# Nanobody variants against inositol monophosphatase

Target, inositol monophosphatase: MDRAISHDPLVLLARRAAAAGAEVLARRDESKFNTNEKSAAGDWVTDFDRAAEEAIRATIVTTRPNDELTGEEYPSDRPANPSGLRWSIDPLDGTTNFVRNIAYYCSSVAACEKTEDGIERWVAAAIVAPALHVEYFAGRGLGAWKQDLHTGKITQLHGPADTEARILATGFGYDPERREFQASVLQEVIGDYVNVRRLGSAALDLCLVAEGALDAYAEFGTREYDWAAGALIAEEAGTLVGRPVGYPGWQYAGLVDSSKLPMPE

Starting nanobody (VHH): EVQLVESGGGVVQPGRSLRLSCAASGFLFFIYFMHWVRQAPGKGLEWIGNIISLGDTNYNPSLKSLVTISRDDSTNTLYLQMNSLRAEDTAIYYCARFGSRRNGRGYWGKGTLVTVSS

Modelled complex:
């Protein structure tokens, strides 16, 4: 734990930024939150999304004013004198769970740089799930780690053990045609697994693969901000990771036979 | 409609302390990251610090020992405590809720003038 990751400036910034977003989300149940204003359909959730993304962006820009910011709620923010580093931000992954007060949601932050070949290389990631009291983080070449936020205990992650009793996590989109495609693929692959989980956060599913609680994760049609941090965390835990080439496409991690993940016709 | 109104500015002698207030309305104040920024005569904007929630503040390192940011979510009020004031602290002080865009303004008050003068 006193290793290079403890001193890496980008990992430290990712962790602070994800924590800032998660602290906004943690205020969900504060008594100051007026239930009468809550009855306005969905508006309060939009405020949480915005406040969390503003917190994350302010944290990054205060330390690194020349980095590019991209995210779900706000358009891409490119500085006049760019550093070559870009942050991919999801202030709230697991929106439906957040609305329903199901404890599986998080803030997710990742940084990438471009290589000379124009390939994006992910270098730092952090995910904080305030209702689960957990943080996941990773740096390229620095491993993947989990912190229990109650105790402060930090452990290194090593992915799933090689097992025959495998659990697959997946997700479904909001578009009915996409859901039908996703369900058809699940029907074809489910026989390779002893069970399935549909937990409601792509970012956290990737983290659970990284820690070996899930054996596999595969999902079609997620956005970069959904997978950027979790994919690096899973990869640094030593698991197989697939990132979509374009949109829509497949993201996956762990014990997945990617040859069974088709594109829609 | 988002509104931010600063108060508490005025003329103060060097070495003294001053507390500024910012009344916020039109948004769910308690979940937003709030900032103080100042502008000395003829100078650019200088970020003082921010506060995300109770007990979580960040400061400009050059000002860290001189300022304290706090908030009262029951009254939707942001505070800036300034100690050991110097002539160079003369400025217009703004409270702000930053938006997502670096080039966008976000939400700012009109500011309150602090003059540190013998």
């Amino acid at each position: 734990m006193d290793r290079a990751i403890s001193h890496d400036p980008l990992v430290l910034l990712a962790r602070r930024a994800a924590a800032a977003g998660a602290e906004v989300l943690a205020r969900r149940d504060e008594s100051k939150f007026n239930t009468n204003e809550k009855s306005a359909a969905g508006d309060w959730v939009t405020d949480f999304d915005r406040a969390a993304e503003e917190a994350i962006r302010a944290t990054i820009v205060t330390t690194r004013p020349n980095d590019e910011l991209t995210g779900e709620e706000y358009p891409s923010d490119r500085p006049a004198n760019p550093s070559g580093l870009r942050w991919s931000i999801d202030p709230l992954d697991g929106t439906t769970n957040f609305v329903r007060n199901i404890a599986y949601y998080c803030s997710s932050v990742a940084a990438c740089e471009k290589t000379e070949d124009g390939i994006e290389r992910w270098v730092a990631a952090a995910i904080v799930a305030p209702a689960l009291h957990v943080e996941y983080f990773a740096g390229r070449g620095l491993g993947a780690w989990k912190q229990d936020l109650h105790t402060g205990k930090i452990t290194q992650l090593h992915g799933p053990a090689d097992t025959e009793a495998r659990i697959l996590a997946t997700g479904f989109g909001y578009d009915p045609e996409r859901r039908e495609f996703q369900a058809s693929v699940l029907q074809e692959v489910i026989g390779d697994y002893v069970n399935v989980r549909r937990l409601g956060s792509a970012a956290l599913d990737l983290c659970l693969v990284a820690e070996g609680a899930l054996d596999a994760y595969a999902e079609f049609g997620t956005r970069e901000y959904d997978w950027a941090a979790g994919a690096l965390i899973a990869e640094e835990a030593g698991t197989l990771v697939g990132r979509p080439v374009g949109y829509p496409g497949w993201q996956y991690a762990g014990l997945v036979d990617s040859s069974k993940l088709p594109m829609p016709e | 409609e988002v509104q931010l109104v600063e108060s508490g500015g005025g003329v103060v002698q060097p070495g003294r302390s001053l507390r500024l207030s910012c009344a916020a309305s039109g948004f769910l104040f308690f979940i937003y990251f709030m900032h103080w920024v100042r502008q000395a005569p003829g100078k650019g904007l200088e970020w003082i610090g921010n506060i995300i929630s109770l007990g979580d503040t960040n400061y400009n390192p050059s000002l860290k020992s001189l300022v304290t940011i706090s908030r009262d979510d029951s009254t939707n009020t942001l505070y800036l405590q300034m100690n050991s004031l110097r002539a160079e602290d003369t400025a217009i002080y703004y409270c702000a809720r930053f938006g997502s865009r670096r080039n966008g303004r976000g939400y700012w008050g009109k500011g309150t003038l602090v003059t540190v003068s013998s």

The site is a largely helical surface flanked by loops. The nanobody's CDR1 lies across target F33, D47, F48 and A51, CDR2 sits near target E23, and CDR3 reaches from target E54 to the loop carrying Y74 and D77. Target residues are always introduced as such, and all others belong to the nanobody. Numbering is sequential along each chain and follows no antibody scheme.

All structures and binding effects here are computed, not measured. Each trial is compared with the reference, the best design up to that point.

## CDR3 beside target Y74

Trial 1 makes G99→V, and predicted binding is much stronger. Glycine only grazes target E54, whereas valine packs against target Y74, and neighbouring S100 trades its Y74 contact for a hydrogen bond to target D77. Valine probably helps by covering the aromatic ring, and may also stiffen the loop. This design becomes the reference.

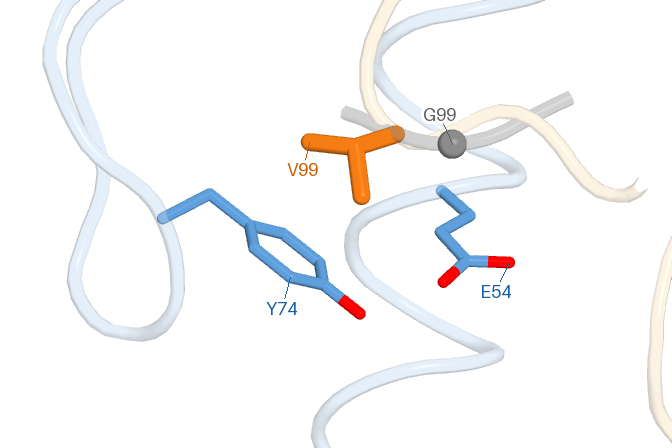
G99→V with target E54 and Y74, showing the old residue in gray, the new one in orange and target residues in blue. In every panel, a dashed line is a polar contact in that particular model; the description keeps to bonds found in a majority of the models.

## CDR1 and CDR2 around target R27, W44 and A55

With F30→N/S53→A/L54→F, in trial 2, computed binding goes down. N30 keeps the backbone hydrogen bond to target R27 but loses the ring's packing on target R27, K32 and F33. A53 packs on that arginine instead of hydrogen bonding, and F54 touches the same residues as leucine did. The missing ring at 30 is a plausible cause, though it is not isolated.

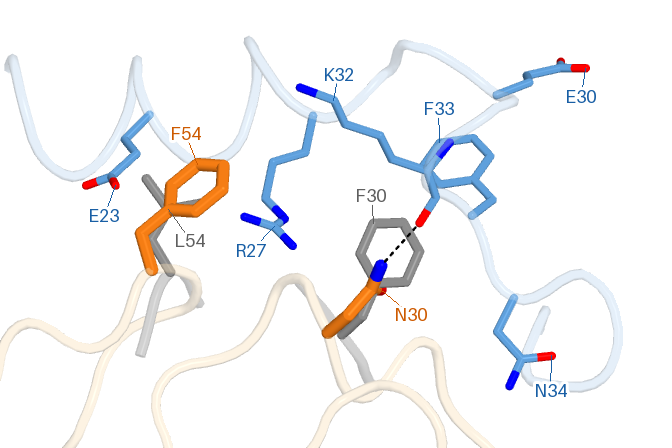
F30→N and L54→F with target E23, R27, K32 and F33.

Trial 3, L28→R, is expected to be a much weaker binder. Arginine keeps leucine's contacts with target W44 and D47 and adds salt bridges to target E37 and D47. Meanwhile L54 loses its packing and S53 its backbone bond to target R27. A long, charged side chain may fit poorly beside the tryptophan, at a cost the salt bridges do not repay.

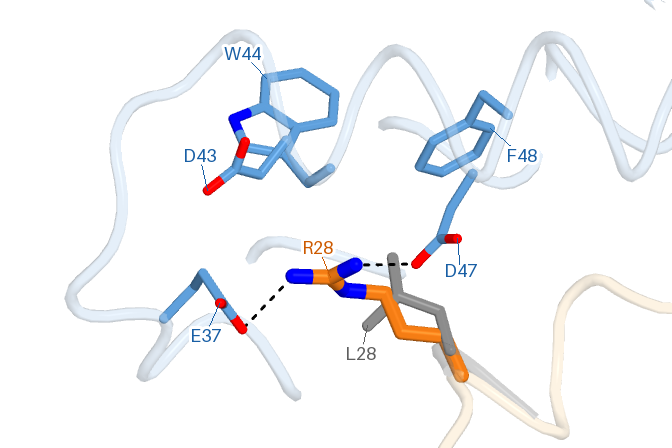
L28→R with target E37, W44 and D47.

L28→Y, in trial 4, is also predicted to impair binding greatly. Tyrosine retains the same packing partners and reaches target E37, while distant R102 loses contact with target V61. The contacts hardly explain so large a drop, but the site may prefer leucine's smaller, wholly nonpolar shape.

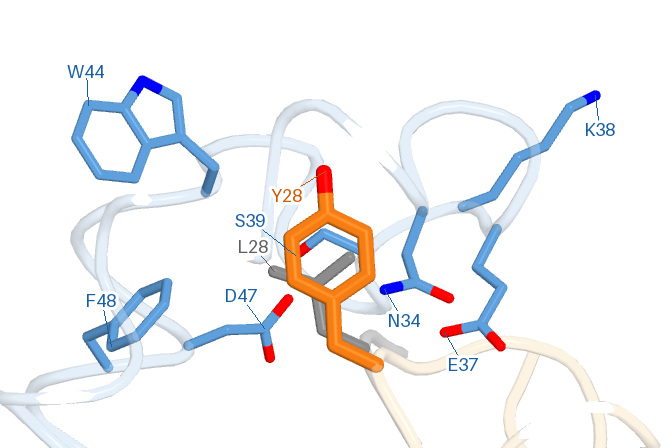
L28→Y with target E37, W44, D47 and F48.

Trial 5 tests S53→T, which is predicted to be tolerated. Threonine keeps the backbone bond to target R27, adds another hydrogen bond to it, and packs on target E23, V24 and R27. These additions bring no clear benefit, so serine stays.

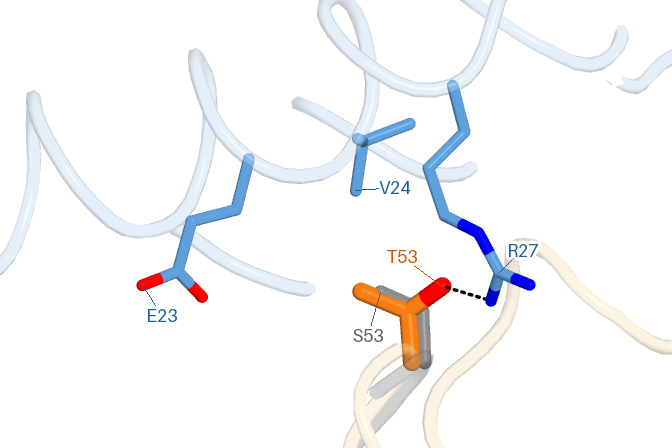
S53→T with target E23, V24 and R27.

In trial 6, F33→I, computed binding goes up. Phenylalanine lies on target A55 and A58, and isoleucine on A55 alone. Elsewhere, L28 gains contact with target F48 and S53 adds a hydrogen bond to target R27. The smaller side chain may let the nanobody settle better against the helix. I33 joins V99 in the reference.

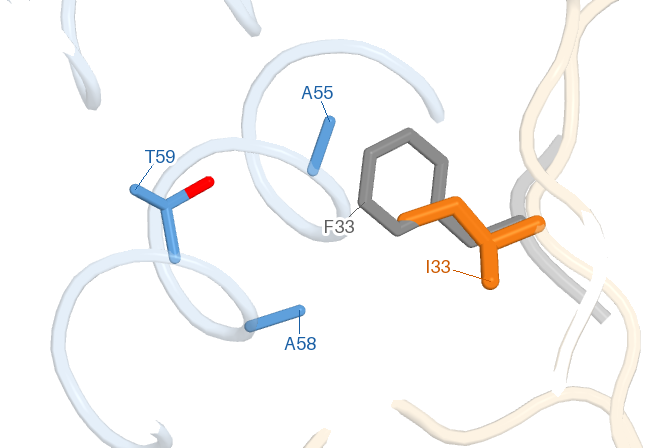
Nanobody F33→I with target A55, A58 and T59.

## CDR1 near target D47, and its neighbouring loops

Trial 7 combines F27→W/F30→Y/F98→Y, and predicted binding is much weaker. Position 27 still only brushes target D47, Y30 loses target F33, and Y98 now packs on target E54. The pose shifts, bringing R101 against target V61 but separating V99 from target Y74 and breaking the salt bridge from framework D73 to target R27. The larger rings may displace the nanobody, though none can be singled out.

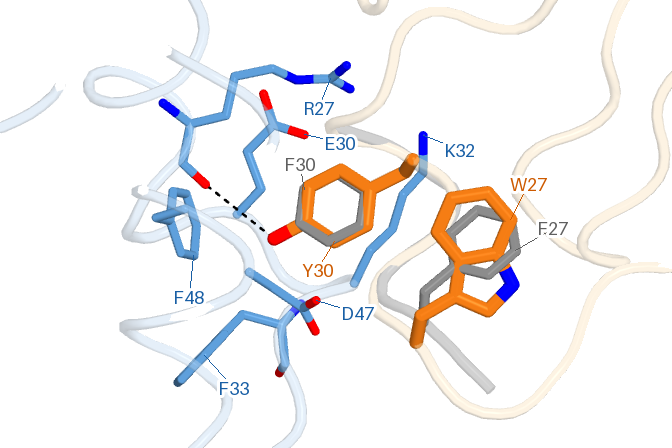
F30→Y and F27→W with target R27, K32, F33 and D47.

F27→K, in trial 8, is predicted to be highly damaging. Phenylalanine has only marginal contact with target D47, and lysine has no lasting target contact. F30 also moves from target K32 to S31. These small differences do not account for the result; F27 may instead support the shape of CDR1.

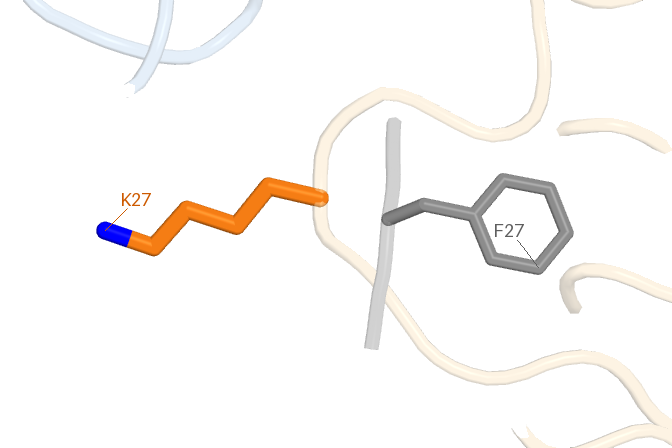
F27→K, with the old binder laid onto the new pose and no target residue near enough to draw.

Trial 9, L28→R/V99→M/R105→M, is expected to be a weaker binder. R28 forms a salt bridge with target D47 but loses the backbone bond to it and the packing on target F48. The methionines give up contacts with target Y74 and P75. The direction agrees with trial 3, although the drop is smaller and all three changes could contribute.

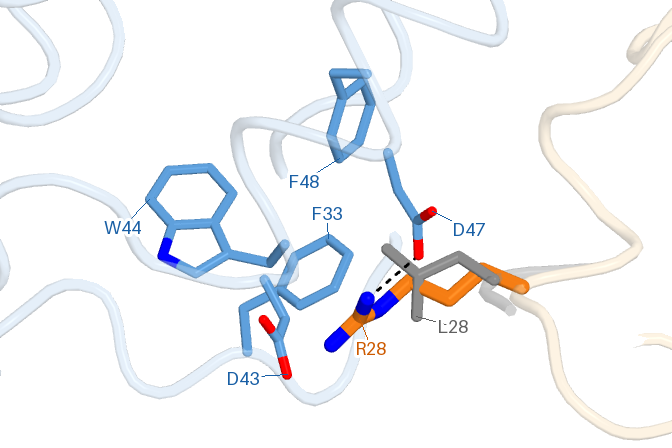
L28→R with target F33, W44, D47 and F48.

Computed binding also goes down in trial 10, F30→S/S53→A/R101→I. S30 loses both the ring's broad packing and the backbone bond to target R27. A53 keeps only its backbone bond to that arginine, and position 101 stays at the fringe near target T62. As in trial 2, the loss of F30 is the likeliest cause, but it comes together with S53→A.

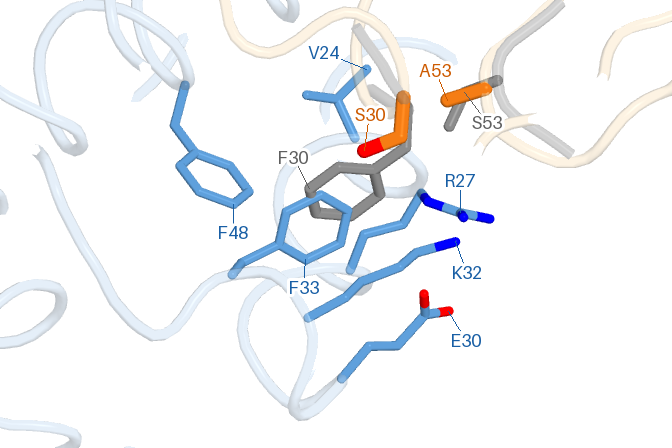
F30→S and S53→A with target R27, E30, K32 and F33.

## The helices bearing target E23 and E54

Trial 11 makes L54→N, and predicted binding is essentially unchanged. Leucine packs on target E23 and R27, which asparagine scarcely reaches. An S53 hydrogen bond and the D73 salt bridge to target R27 also disappear, suggesting that these contacts are dispensable here. The reference keeps leucine.

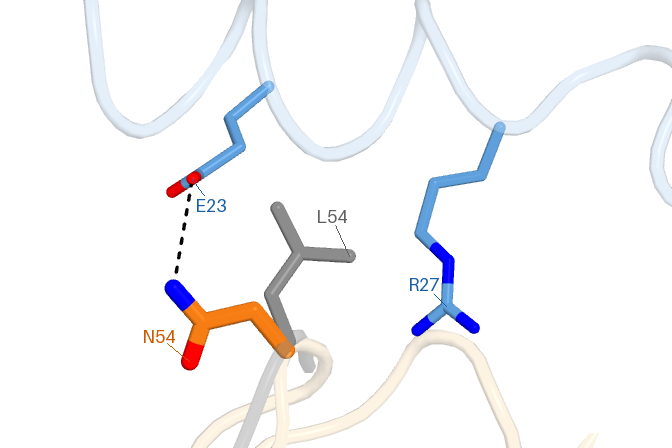
L54→N with target E23 and R27.

With L28→F/F30→I/I52→D, in trial 12, computed binding falls sharply. F28 retains leucine's packing partners but loses the backbone bond to target D47. I30 no longer packs on target R27 or E30, and D52 places a negative charge near target E23. Any of these could matter, though a penalty for bulk at 28 would fit the earlier variants.

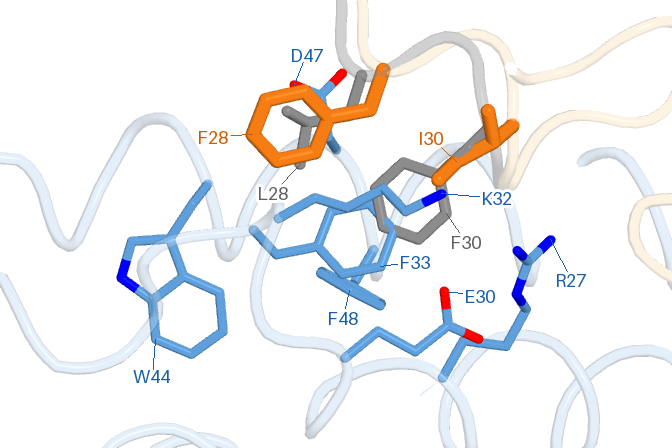
F30→I and L28→F with target R27, F33, W44 and D47.

F98→L, in trial 13, is predicted to be tolerated, and the reference stands. Both side chains only skim target E54, so the ring seems to offer the interface little. The D73 salt bridge again breaks without evident cost.

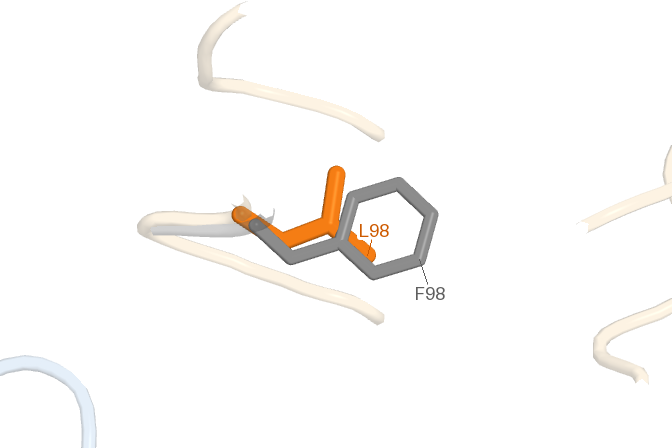
F98→L, with no target residue near enough to draw.

Trial 14, Y32→E, is predicted to impair binding severely. Tyrosine hydrogen bonds to the side chain and backbone of target D47 and lies along target R50, A51 and E54. With glutamate, no reliable pose emerges, so its contacts are unknown. It presumably sacrifices the ring's packing while bringing a negative charge between two acidic target residues.

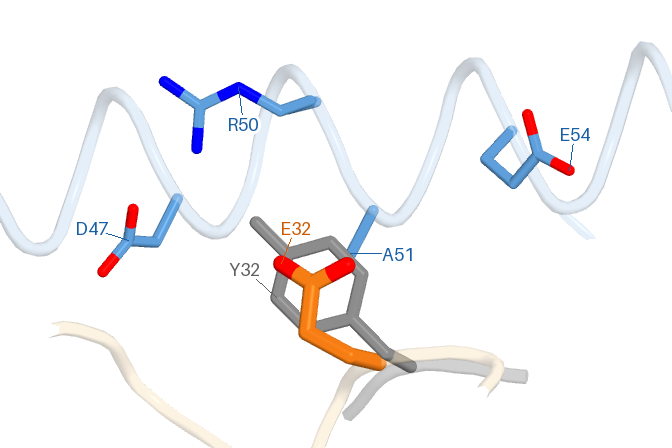
Y32→E with target D47, R50, A51 and E54.

## The flanks at target R27 and D77

For trial 15, F30→A/S53→G/R105→S, predicted binding is weaker. A30 keeps its backbone bond to target R27 but packs only on target F33. G53 loses its hydrogen bonds to target R27, and S105 leaves target P75. Shortening these side chains probably removes useful contact, in shares that cannot be separated.

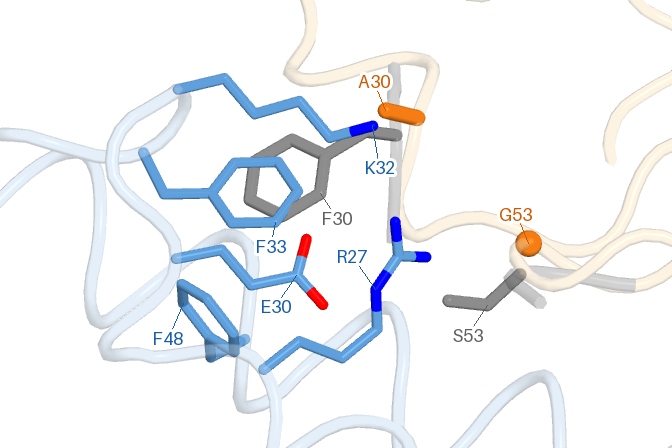
F30→A and S53→G with target R27, E30, K32 and F33.

I52→N, in trial 16, leaves computed binding about level and is not carried forward. Neither residue does more than graze target E23, which may explain why a polar replacement matters so little.

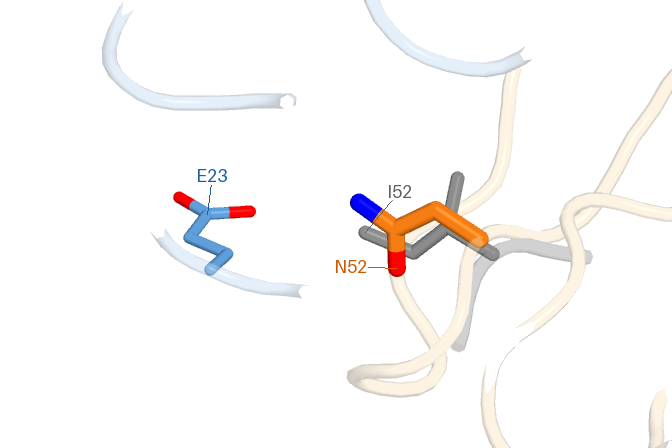
I52→N with target E23.

Trial 17, I52→D/L54→V/S100→D, is predicted to improve binding and becomes the reference. The local contacts do not explain this. D52 sits near the like charge of target E23, and V54 keeps that contact but loses target R27. D100 packs against target D77, another like charge, where serine made a hydrogen bond. The benefit may be indirect, since R101 gains packing on target V61 and R102 on target P65, but no single change can take the credit.

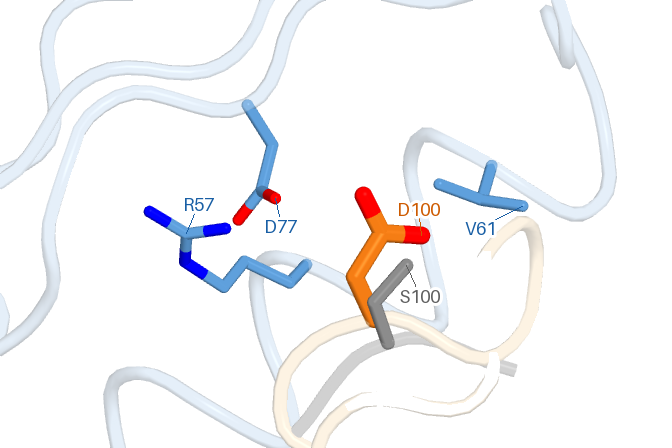
S100→D with target R57, V61 and D77.

## The whole interface

The best design carries F33→I/I52→D/L54→V/G99→V/S100→D and is expected to be a much stronger binder than the start.

Its sequence: EVQLVESGGGVVQPGRSLRLSCAASGFLFFIYIMHWVRQAPGKGLEWIGNIDSVGDTNYNPSLKSLVTISRDDSTNTLYLQMNSLRAEDTAIYYCARFVDRRNGRGYWGKGTLVTVSS

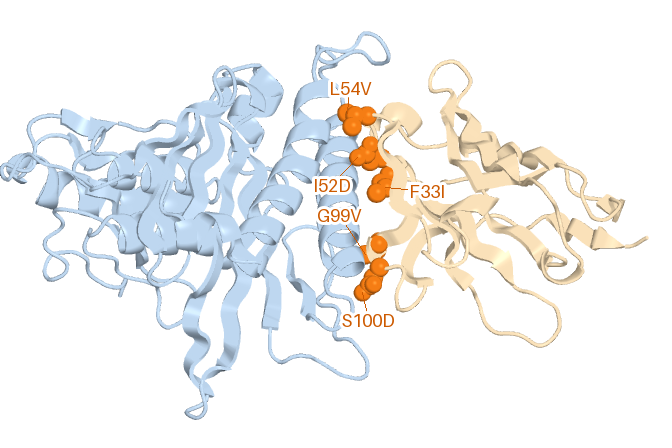
The final complex, with the target in pale blue, the nanobody in pale orange and side chains that differ from the start as orange spheres.

The predictions favor an interface built on CDR1. They support leucine at 28 against target W44 and D47, and tyrosine at 32 for both packing and hydrogen bonding along the helix. Phenylalanine is preferred to lysine at 27 despite its slight contact. It also appears best at 30, across target R27, K32 and F33, although that position is only ever changed alongside others. At nanobody position 33, isoleucine does better than phenylalanine.

In CDR3, the predictions favor valine at 99 against target Y74. The best design also retains the R97 salt bridge to target E54 and the R102 hydrogen bonds to the backbone of target P65 and D67, though neither arginine is tested. Positions 52 to 54 and 98 allow some variation, and D52, V54 and D100 are supported only as a set.

The predictions argue against bulky or charged residues at 28, glutamate at 32, and combinations that shrink F30. Extra salt bridges or hydrogen bonds do not by themselves improve computed binding on this surface, where the fit of the nonpolar side chains appears to matter more.